# Side-chain replacements in a minibinder against a GNAT family N-acetyltransferase

The surface covered by this minibinder lay across several strands of a GNAT family N-acetyltransferase from Bacillaceae and extended onto neighboring loops and helices. It was rich in lysine and arginine, with scattered acidic groups and a nonpolar patch of valine, proline and tryptophan.

Target sequence: MKFIFLDFDVIKGEEIDLHLMKTVPGNKDKNWVPAYHFNISLSGLSKPIGKIDIRIGYNENLYYGGHIGYSVNEQYRGNHYAAKAVWLLRKVAHAHEMEKLFITCNPDNIASRKTCEYVGANLLEIVDVPKENEMYQRGEKEKCIYEWVCT

Starting binder, 93 residues: GLTEEERYEQKSEARNQAALARMKEAVEEYREEDPENAEAYDEFIAVIEAAQSGEASYAEVDDAKNEAQDILFAAGQDEIASDFDYLARFDFN

Predicted structure:
């Protein structure tokens, strides 16, 4: 069955909105899943204050790399906007019948660990990345694997 | 000696620099594979190199990646453009 992107356009939150910026198709031959990319903005505004993406589906690489990536521009940090943006992605996950997903970070990335804790994700393990994985080769030798039950 | 905060930042910087080096290598390989889009690859590589020398931020590298990806999709190079989602991410917060 062919994957179909949904038009989320703008996902509105109380303090921030997510604006759909693009969709990236998967590649079954490379075991790559499709993804949505959003800009984060303050509610009612379109100026980006950060970015967030979500990958749809499951494979071994997503366990280590995670389903969700985000960044918040430096001047807007300290307001839990990354966590609030992650929370809003429940709409996308629900629409694609994803009941739980992985969020990962380097163990010394305290800000990302706090983001995971804020949304109620559970730390499953801190694990060595397989040496053949691209992340290991670029210096990401360990990962915190958080499981987020997003239902 | 370094404070604990400075030590953490130094380790993170080392990882980010390794990620930039591998990202550049990957983009150079794509450029070789797809020379019709050489300008898009070269513009992205220039930003990666600026970040390697501290003259651009990691956020600027991420923006350059997205811009190059958009150019590649518009040119019909969907395979390499999709691969860009699997280049390193510089997650903050």
């Amino acid at each position: 069955m062919k994957f179909i992107f949904l038009d989320f356009d703008v996902i509105k939150g109380e303090e921030i909105d997510l604006h759909l910026m693009k969709t990236v198709p998967g590649n079954k031959d490379k075991n790559w899943v499709p993804a949505y990319h959003f800009n984060i903005s303050l509610s009612g505004l379109s100026k980006p204050i950060g970015k967030i993406d979500i990958r749809i589906g499951y494979n071994e690489n997503l366990y280590y790399g995670g389903h969700i990536g985000y960044s918040v521009n430096e001047q807007y940090r300290g307001n839990h906007y990354a966590a609030k943006a992650v929370w809003l992605l429940r709409k996308v996950a629900h629409a694609h019948e994803m009941e739980k997903l992985f969020i990962t970070c380097n163990p010394d990335n305290i800000a990302s660990r706090k983001t995971c804790e804020y949304v109620g994700a559970n730390l499953l393990e801190i694990v060595d990345v397989p040496k053949e994985n691209e992340m290991y080769q670029r210096g990401e030798k360990e990962k915190c694997i958080y499981e987020w039950v997003c239902t | 000696g370094l404070t604990e905060e400075e030590r953490y930042e130094q380790k993170s910087e080392a990882r980010n620099q390794a990620a930039l080096a591998r990202m550049k290598e990957a983009v150079e390989e794509y450029r070789e594979e797809d020379p019709e889009n050489a300008e898009a690859y070269d513009e992205f590589i220039a930003v990666i190199e600026a970040a390697q020398s501290g003259e651009a931020s990691y956020a600027e590298v991420d923006d350059a990646k997205n811009e190059a990806q958009d150019i590649l999709f518009a040119a019909g190079q969907d395979e390499i453009a999709s691969d860009f989602d699997y280049l390193a991410r510089f997650d903050f917060n």

Binder helix 1 lay against target Asp108 and Arg138, helix 3 faced target Lys22 and Lys51, and helix 4 met target Val24, Trp32, His37 and Arg55. All structures and outcomes described here were computed, and none was checked by experiment. Each design was made from the incumbent, the best design up to that point, and compared with it.

## Ala18 to Val

In binder helix 1, Ala18, which rested against target Arg138, was replaced by valine. The design ranked far better and became the incumbent. Val18 met the same arginine and found no new partner, so the contacts alone did not explain the gain. Its extra methyl groups may have fitted more closely against the arginine's hydrocarbon stem.

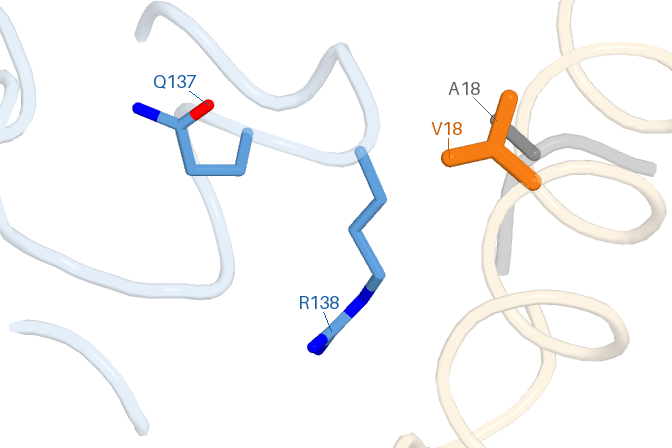
Binder Ala18 to Val beside target Gln137 and Arg138, with the old side chain in gray, the new one in orange and target residues in blue. In every panel, a dashed line is a polar contact in that particular model; the text follows the consensus of the predictions, so the two can differ.

## Ala59 to Gln

Binder Ala59, in helix 3, had no lasting contact with the target and was changed to glutamine. The ranking hardly moved, and the incumbent stayed. Gln59 only grazed target Lys51, Ser71 and Asn73, probably too lightly to matter.

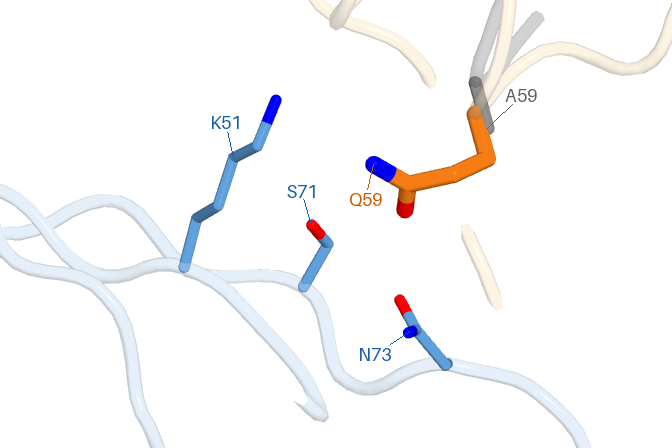
Binder Ala59 to Gln, with target Lys51, Ser71 and Asn73.

## Asp85 to Ser

Asp85 of binder helix 4 lay against target Val24, hydrogen-bonded to His37 and made a backbone hydrogen bond to Arg55. Its replacement by serine was strongly disfavored by the calculation and was dropped. Ser85 kept the Val24 contact and the backbone bond but lost the bond to His37. That loss, and the removal of a negative charge near Arg55, were plausible causes.

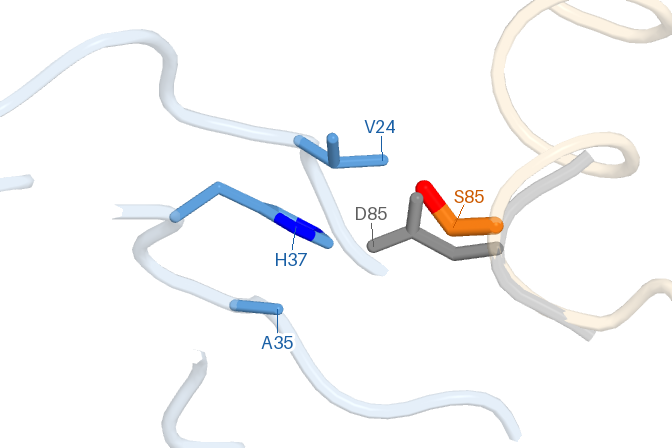
Binder Asp85 to Ser, with target Val24, Ala35 and His37.

## Glu79 to Tyr, Ser82 to His and Asp85 to Leu

Three replacements came together in binder helix 4. Glu79 had brushed target Asn27 and Lys30, Ser82 had lightly touched target Val24, Pro25, Gly26 and Trp32, and Asp85 had engaged target Val24, His37 and Arg55. By the model, this design was far less likely to bind, and it was set aside. It could not be placed reliably on the target, so its contacts were unknown. Losing the aspartate may have contributed, although the three effects could not be separated.

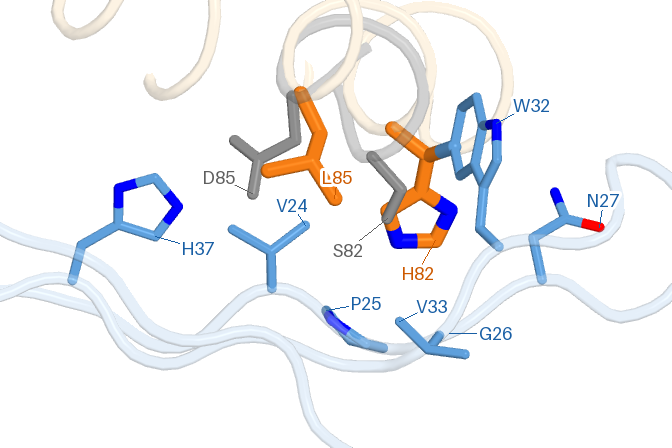
Binder Asp85 to Leu and Ser82 to His, with target residues including Val24, Pro25, Trp32 and His37.

## Gln69 to Phe

Phenylalanine replaced Gln69 of binder helix 3, a hydrogen-bond partner of target Lys22. The design ranked worse and was not kept. The ring lay against target Lys22 and Val24, and binder Asp85 gained a salt bridge to target Arg55. However, binder Asn66 and Asp70 lost their bonds to Lys22, and binder Phe73 left Val24. The new packing apparently did not repay the disruption of the polar groups around the lysine.

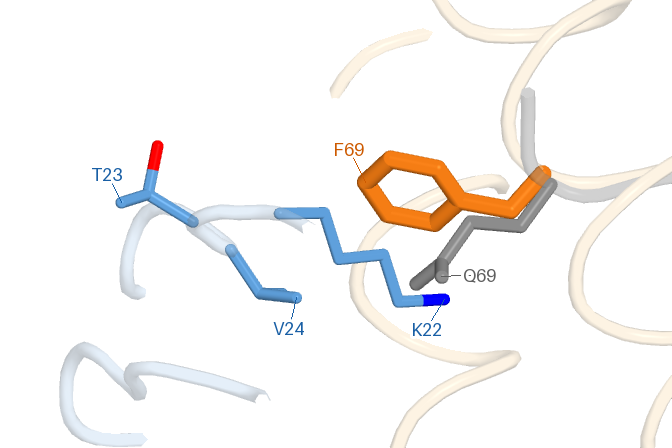
Binder Gln69 to Phe, with target Lys22, Thr23 and Val24.

## Asn66 to Asp

Asn66, also in binder helix 3, made a backbone hydrogen bond to target Lys22 and was exchanged for aspartate. The calculation favored this design, which became the incumbent. Asp66 retained the backbone bond and added salt bridges to target Lys22 and Lys51. Aspartate has nearly the shape of asparagine, so the benefit probably came from placing a negative charge between the lysines without adding bulk.

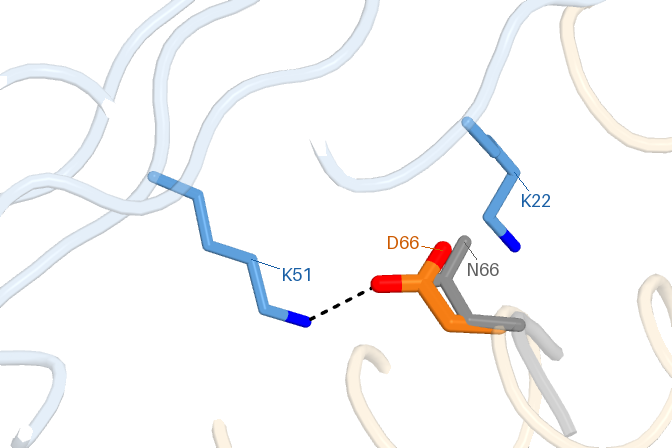
Binder Asn66 to Asp, with target Lys22 and Lys51.

## Asp83 to Ala

In binder helix 4, Asp83, which formed a salt bridge with target Lys30, was shortened to alanine. The result was more likely to bind, by the model, and was carried forward. The bridge disappeared, while Ala83 and its binder neighbor Ser82 both settled against target Trp32. An exposed salt bridge often contributes little because water competes for both charges, and contact with the indole ring may have been worth more.

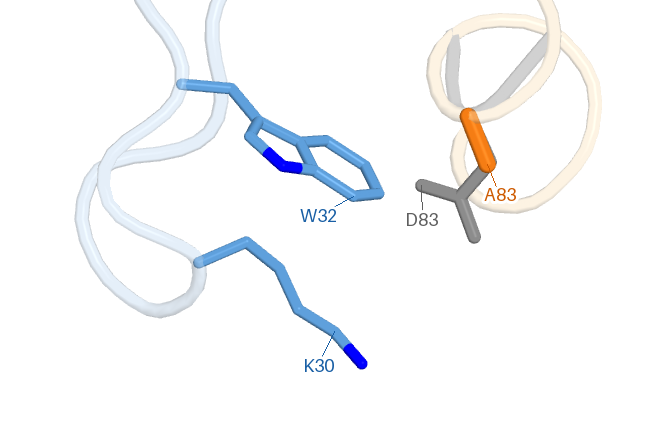
Binder Asp83 to Ala, with target Lys30 and Trp32.

## Phe73 to Ile, Ser82 to Lys and Arg89 to Tyr

Before these replacements, binder Phe73 covered target Val24 and Pro25, and binder Ser82 touched target Trp32 and hydrogen-bonded to the Pro25 backbone. Binder Arg89 paired with target Asp53, close to the like charge of target Arg55. The combination ranked far worse and was discarded. The model gave no dependable arrangement of the complex. Loss of the aromatic packing, the serine's hydrogen bond or the salt bridge could each have been responsible.

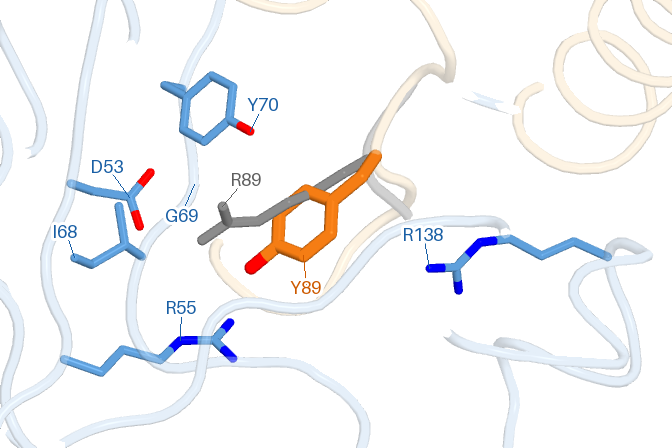
Binder Arg89 to Tyr, laid onto the earlier design's pose, with target residues including Asp53, Arg55, Gly69 and Arg138.

## Ala59 to Gln, alongside Asp66 and Ala83

Binder Ala59, still without a steady partner, was again replaced by glutamine, now in an incumbent carrying Val18, Asp66 and Ala83. The calculation was indifferent, and alanine remained. As before, the glutamine merely skimmed target Lys51, Ser71 and Asn73.

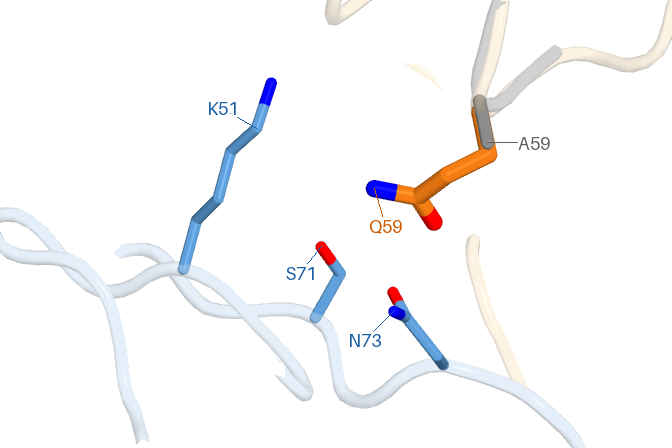
Binder Ala59 to Gln, near target Lys51, Ser71 and Asn73.

## Asp78 to Thr

Threonine took the place of Asp78, a residue of binder helix 4 with no persistent target contact. The design ranked about level with the incumbent, which was retained. Thr78 scarcely reached target Pro25, suggesting that the position lay at the margin of the interface.

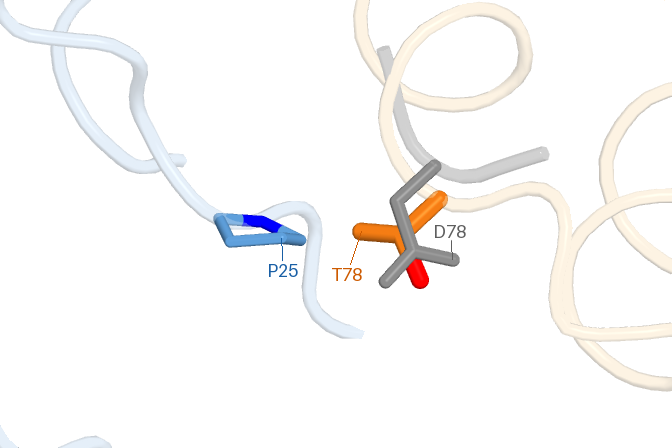
Binder Asp78 to Thr, with target Pro25.

## Ser82 to Tyr, Ala83 to Asp and Ala88 to Phe

This design restored the binder's Asp83 and introduced two aromatic rings. Binder Ser82 had bonded to the backbone of target Pro25 and, like Ala83, touched target Trp32, while binder Ala88 had rested on target Arg138. The set was neither favored nor disfavored, and it was not adopted.

Tyr82 lay on target Val24 and Pro25, Asp83 regained target Lys30, and Phe88 found no steady partner. The binder shifted, making new helix 1 contacts with target Asp108, Ile110 and Glu140 but losing target Asn109 and the backbone bond from Asp66 to target Lys22. Gains and losses may have canceled.

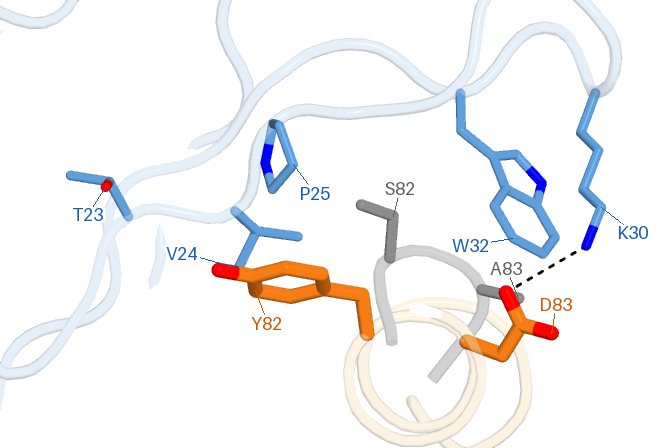
Binder Ser82 to Tyr and Ala83 to Asp, with target Thr23, Val24, Pro25, Lys30 and Trp32.

## Tyr8 to Leu

Tyr8 of binder helix 1 lay across target Asp108 and Asn109 and hydrogen-bonded to the latter. With leucine in its place the design ranked much the same, so the incumbent stood. Leu8 touched target Asp108 and Ile110, and binder Arg22 and Asp62 picked up contacts with target Arg138 and Lys51, respectively. These may have offset the lost hydrogen bond.

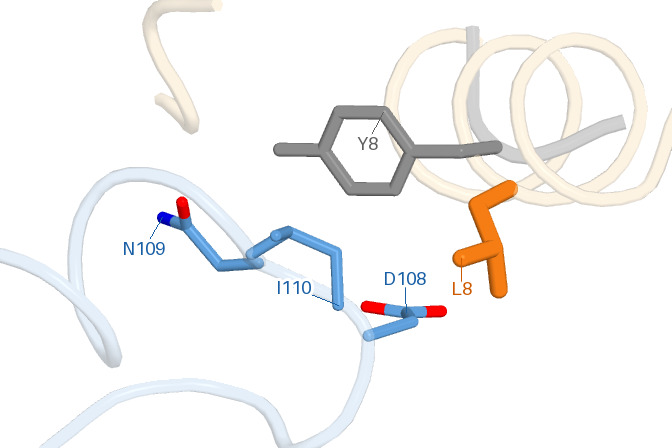
Binder Tyr8 to Leu, with target Asp108, Asn109 and Ile110.

## Phe92 to Asp

In the binder's terminal loop, Phe92, which leaned on target Ser71, became aspartate. By the model, binding was about as likely as before, and the replacement was left behind. Asp92 still met Ser71 and formed a salt bridge with target Arg77, while binder Asp62 lost its bridge to target Lys51, perhaps an even exchange.

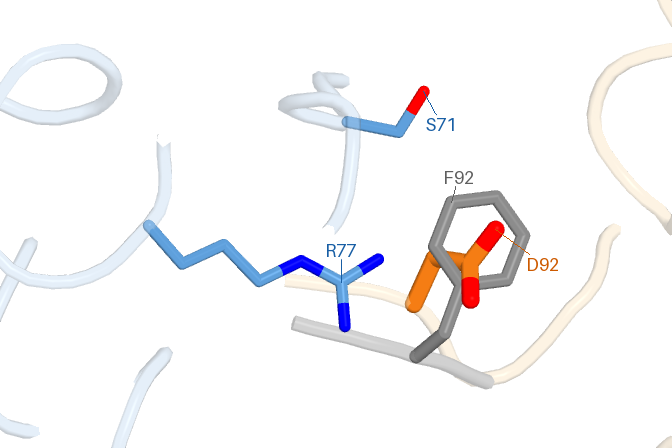
Binder Phe92 to Asp, with target Ser71 and Arg77.

## Tyr8 to Ile

Binder Tyr8, the partner of target Asp108 and Asn109, was next replaced by isoleucine. The ranking was essentially unchanged, and tyrosine stayed. Ile8 touched only Asp108, which suggested that the aromatic ring and its bond to Asn109 were dispensable.

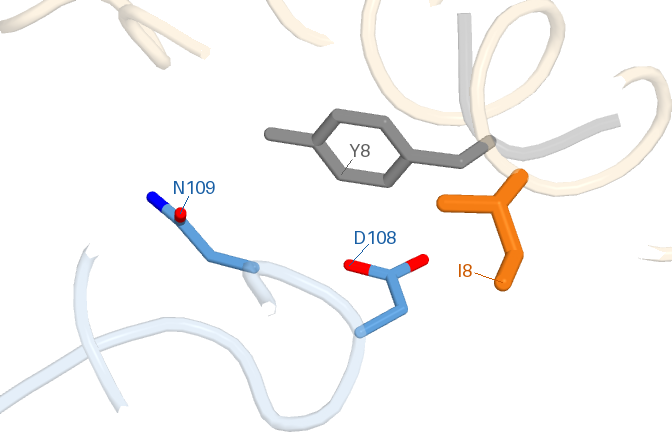
Binder Tyr8 to Ile, with target Asp108 and Asn109.

## Asp85 to His

Histidine replaced binder Asp85, which contacted target Val24, His37 and Arg55. The calculation strongly disfavored the design, and aspartate was kept. His85 preserved those partners, reached target Ala35 and added a hydrogen bond to Arg55, although binder Ser82 lost its bond to the backbone of target Pro25. A bond to His37 was thus not sufficient. Every replacement at position 85 had removed the carboxylate, so a compact negative group near Arg55 seemed the likeliest requirement.

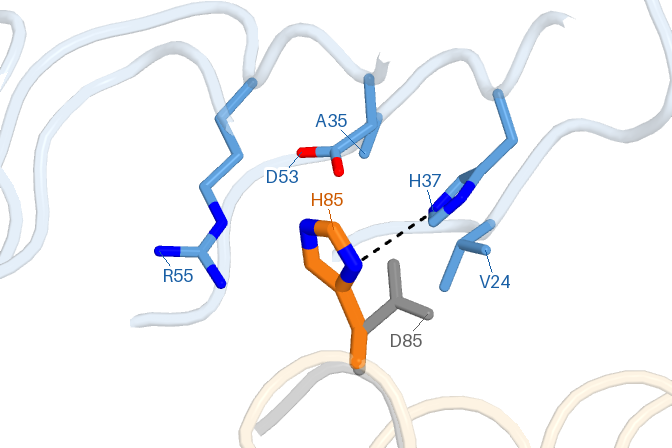
Binder Asp85 to His, with target Val24, Ala35, His37, Asp53 and Arg55.

## Tyr30 to Phe

Tyr30, in binder helix 1, made no steady contact with the target and was changed to phenylalanine. The design ranked alongside the incumbent without displacing it. Phe30 was equally out of reach, so the missing hydroxyl presumably mattered little to the interface.

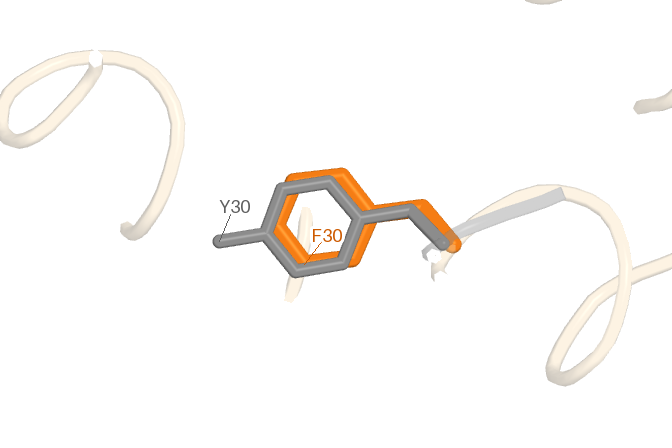
Binder Tyr30 to Phe, with no target residue close enough to be drawn.

## Gln69 to Val

Valine was substituted for binder Gln69, which hydrogen-bonded to target Lys22. The model judged this design far less likely to bind, and it went no further. Val69 made only glancing contact with the lysine. Binder Tyr8 and Ala88 lost target Asn109 and Arg138, respectively, although binder Arg22 and Asp85 gained contacts. Neither valine nor phenylalanine offers the lysine an oxygen acceptor, which probably explained why both ranked below glutamine. Valine's poor fit to helices may have added to the cost.

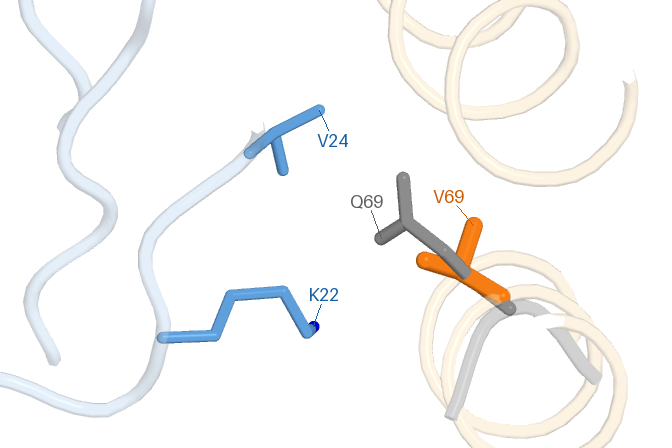
Binder Gln69 to Val, with target Lys22 and Val24.

## Tyr8 to Leu, Ala26 to Leu and Ala59 to Gln

Of the three binder residues replaced here, Tyr8 had touched target Asp108 and Asn109, whereas Ala26 in helix 1 and Ala59 had no regular partners. The design ranked better and became the incumbent.

Leu8 lay against target Asp108 and Ile110, Leu26 just reached target Glu134, and Gln59 now hydrogen-bonded to target Asn73. Binder Arg15 gained packing against target Glu140, as did binder Arg22 against target Glu134 and Arg138, while binder Phe92 left target Ser71. Leu8 and Gln59 had each been neutral alone, and Leu26 was never tested separately, so the gain could have come from Leu26 or from the combination.

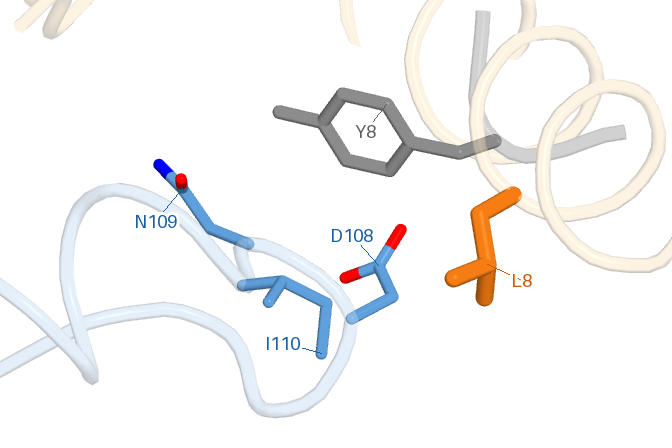
Binder Tyr8 to Leu, near target Asp108, Asn109 and Ile110.

## The design with Leu8, Val18, Leu26, Gln59, Asp66 and Ala83

This last incumbent was the best of the series and ranked far better than the starting binder.

Final sequence: GLTEEERLEQKSEARNQVALARMKELVEEYREEDPENAEAYDEFIAVIEAAQSGEASYQEVDDAKDEAQDILFAAGQDEIASAFDYLARFDFN

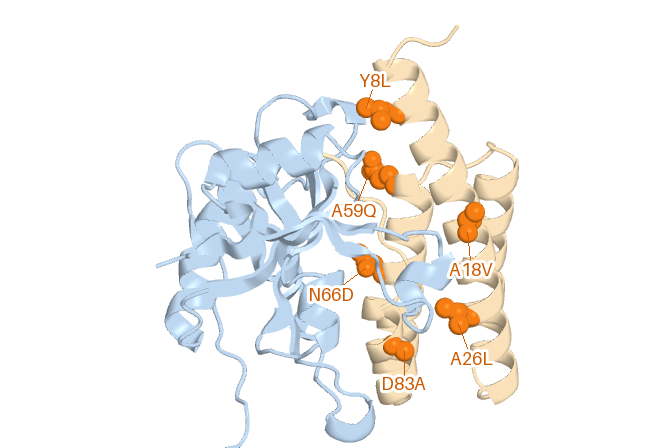
The whole final complex, with the target in pale blue, the binder in pale orange and the side chains that differ from the start as orange spheres.

## What the target wanted from a binder

The predictions favored acidic and hydrogen-bonding side chains opposite the target's basic strands. These were binder Asp85 beside target His37 and Arg55, binder Asp66 between target Lys22 and Lys51, and binder Gln69 as an acceptor for Lys22. On the flanks they favored compact nonpolar groups, with binder Val18 against target Arg138 and binder Ala83 against target Trp32, even at the price of a salt bridge.

Binder Leu8, Leu26 and Gln59 were favored as a set, and binder positions 8, 30, 59, 78 and 92 tolerated the single replacements tried. The calculation argued against removing the binder's carboxylate at 85, placing a nonpolar residue at 69, or introducing Ile73, Lys82 and Tyr89 together. Across the series, predicted binding appeared to depend more on matching each side chain's chemistry to its partner than on simply touching more of the target.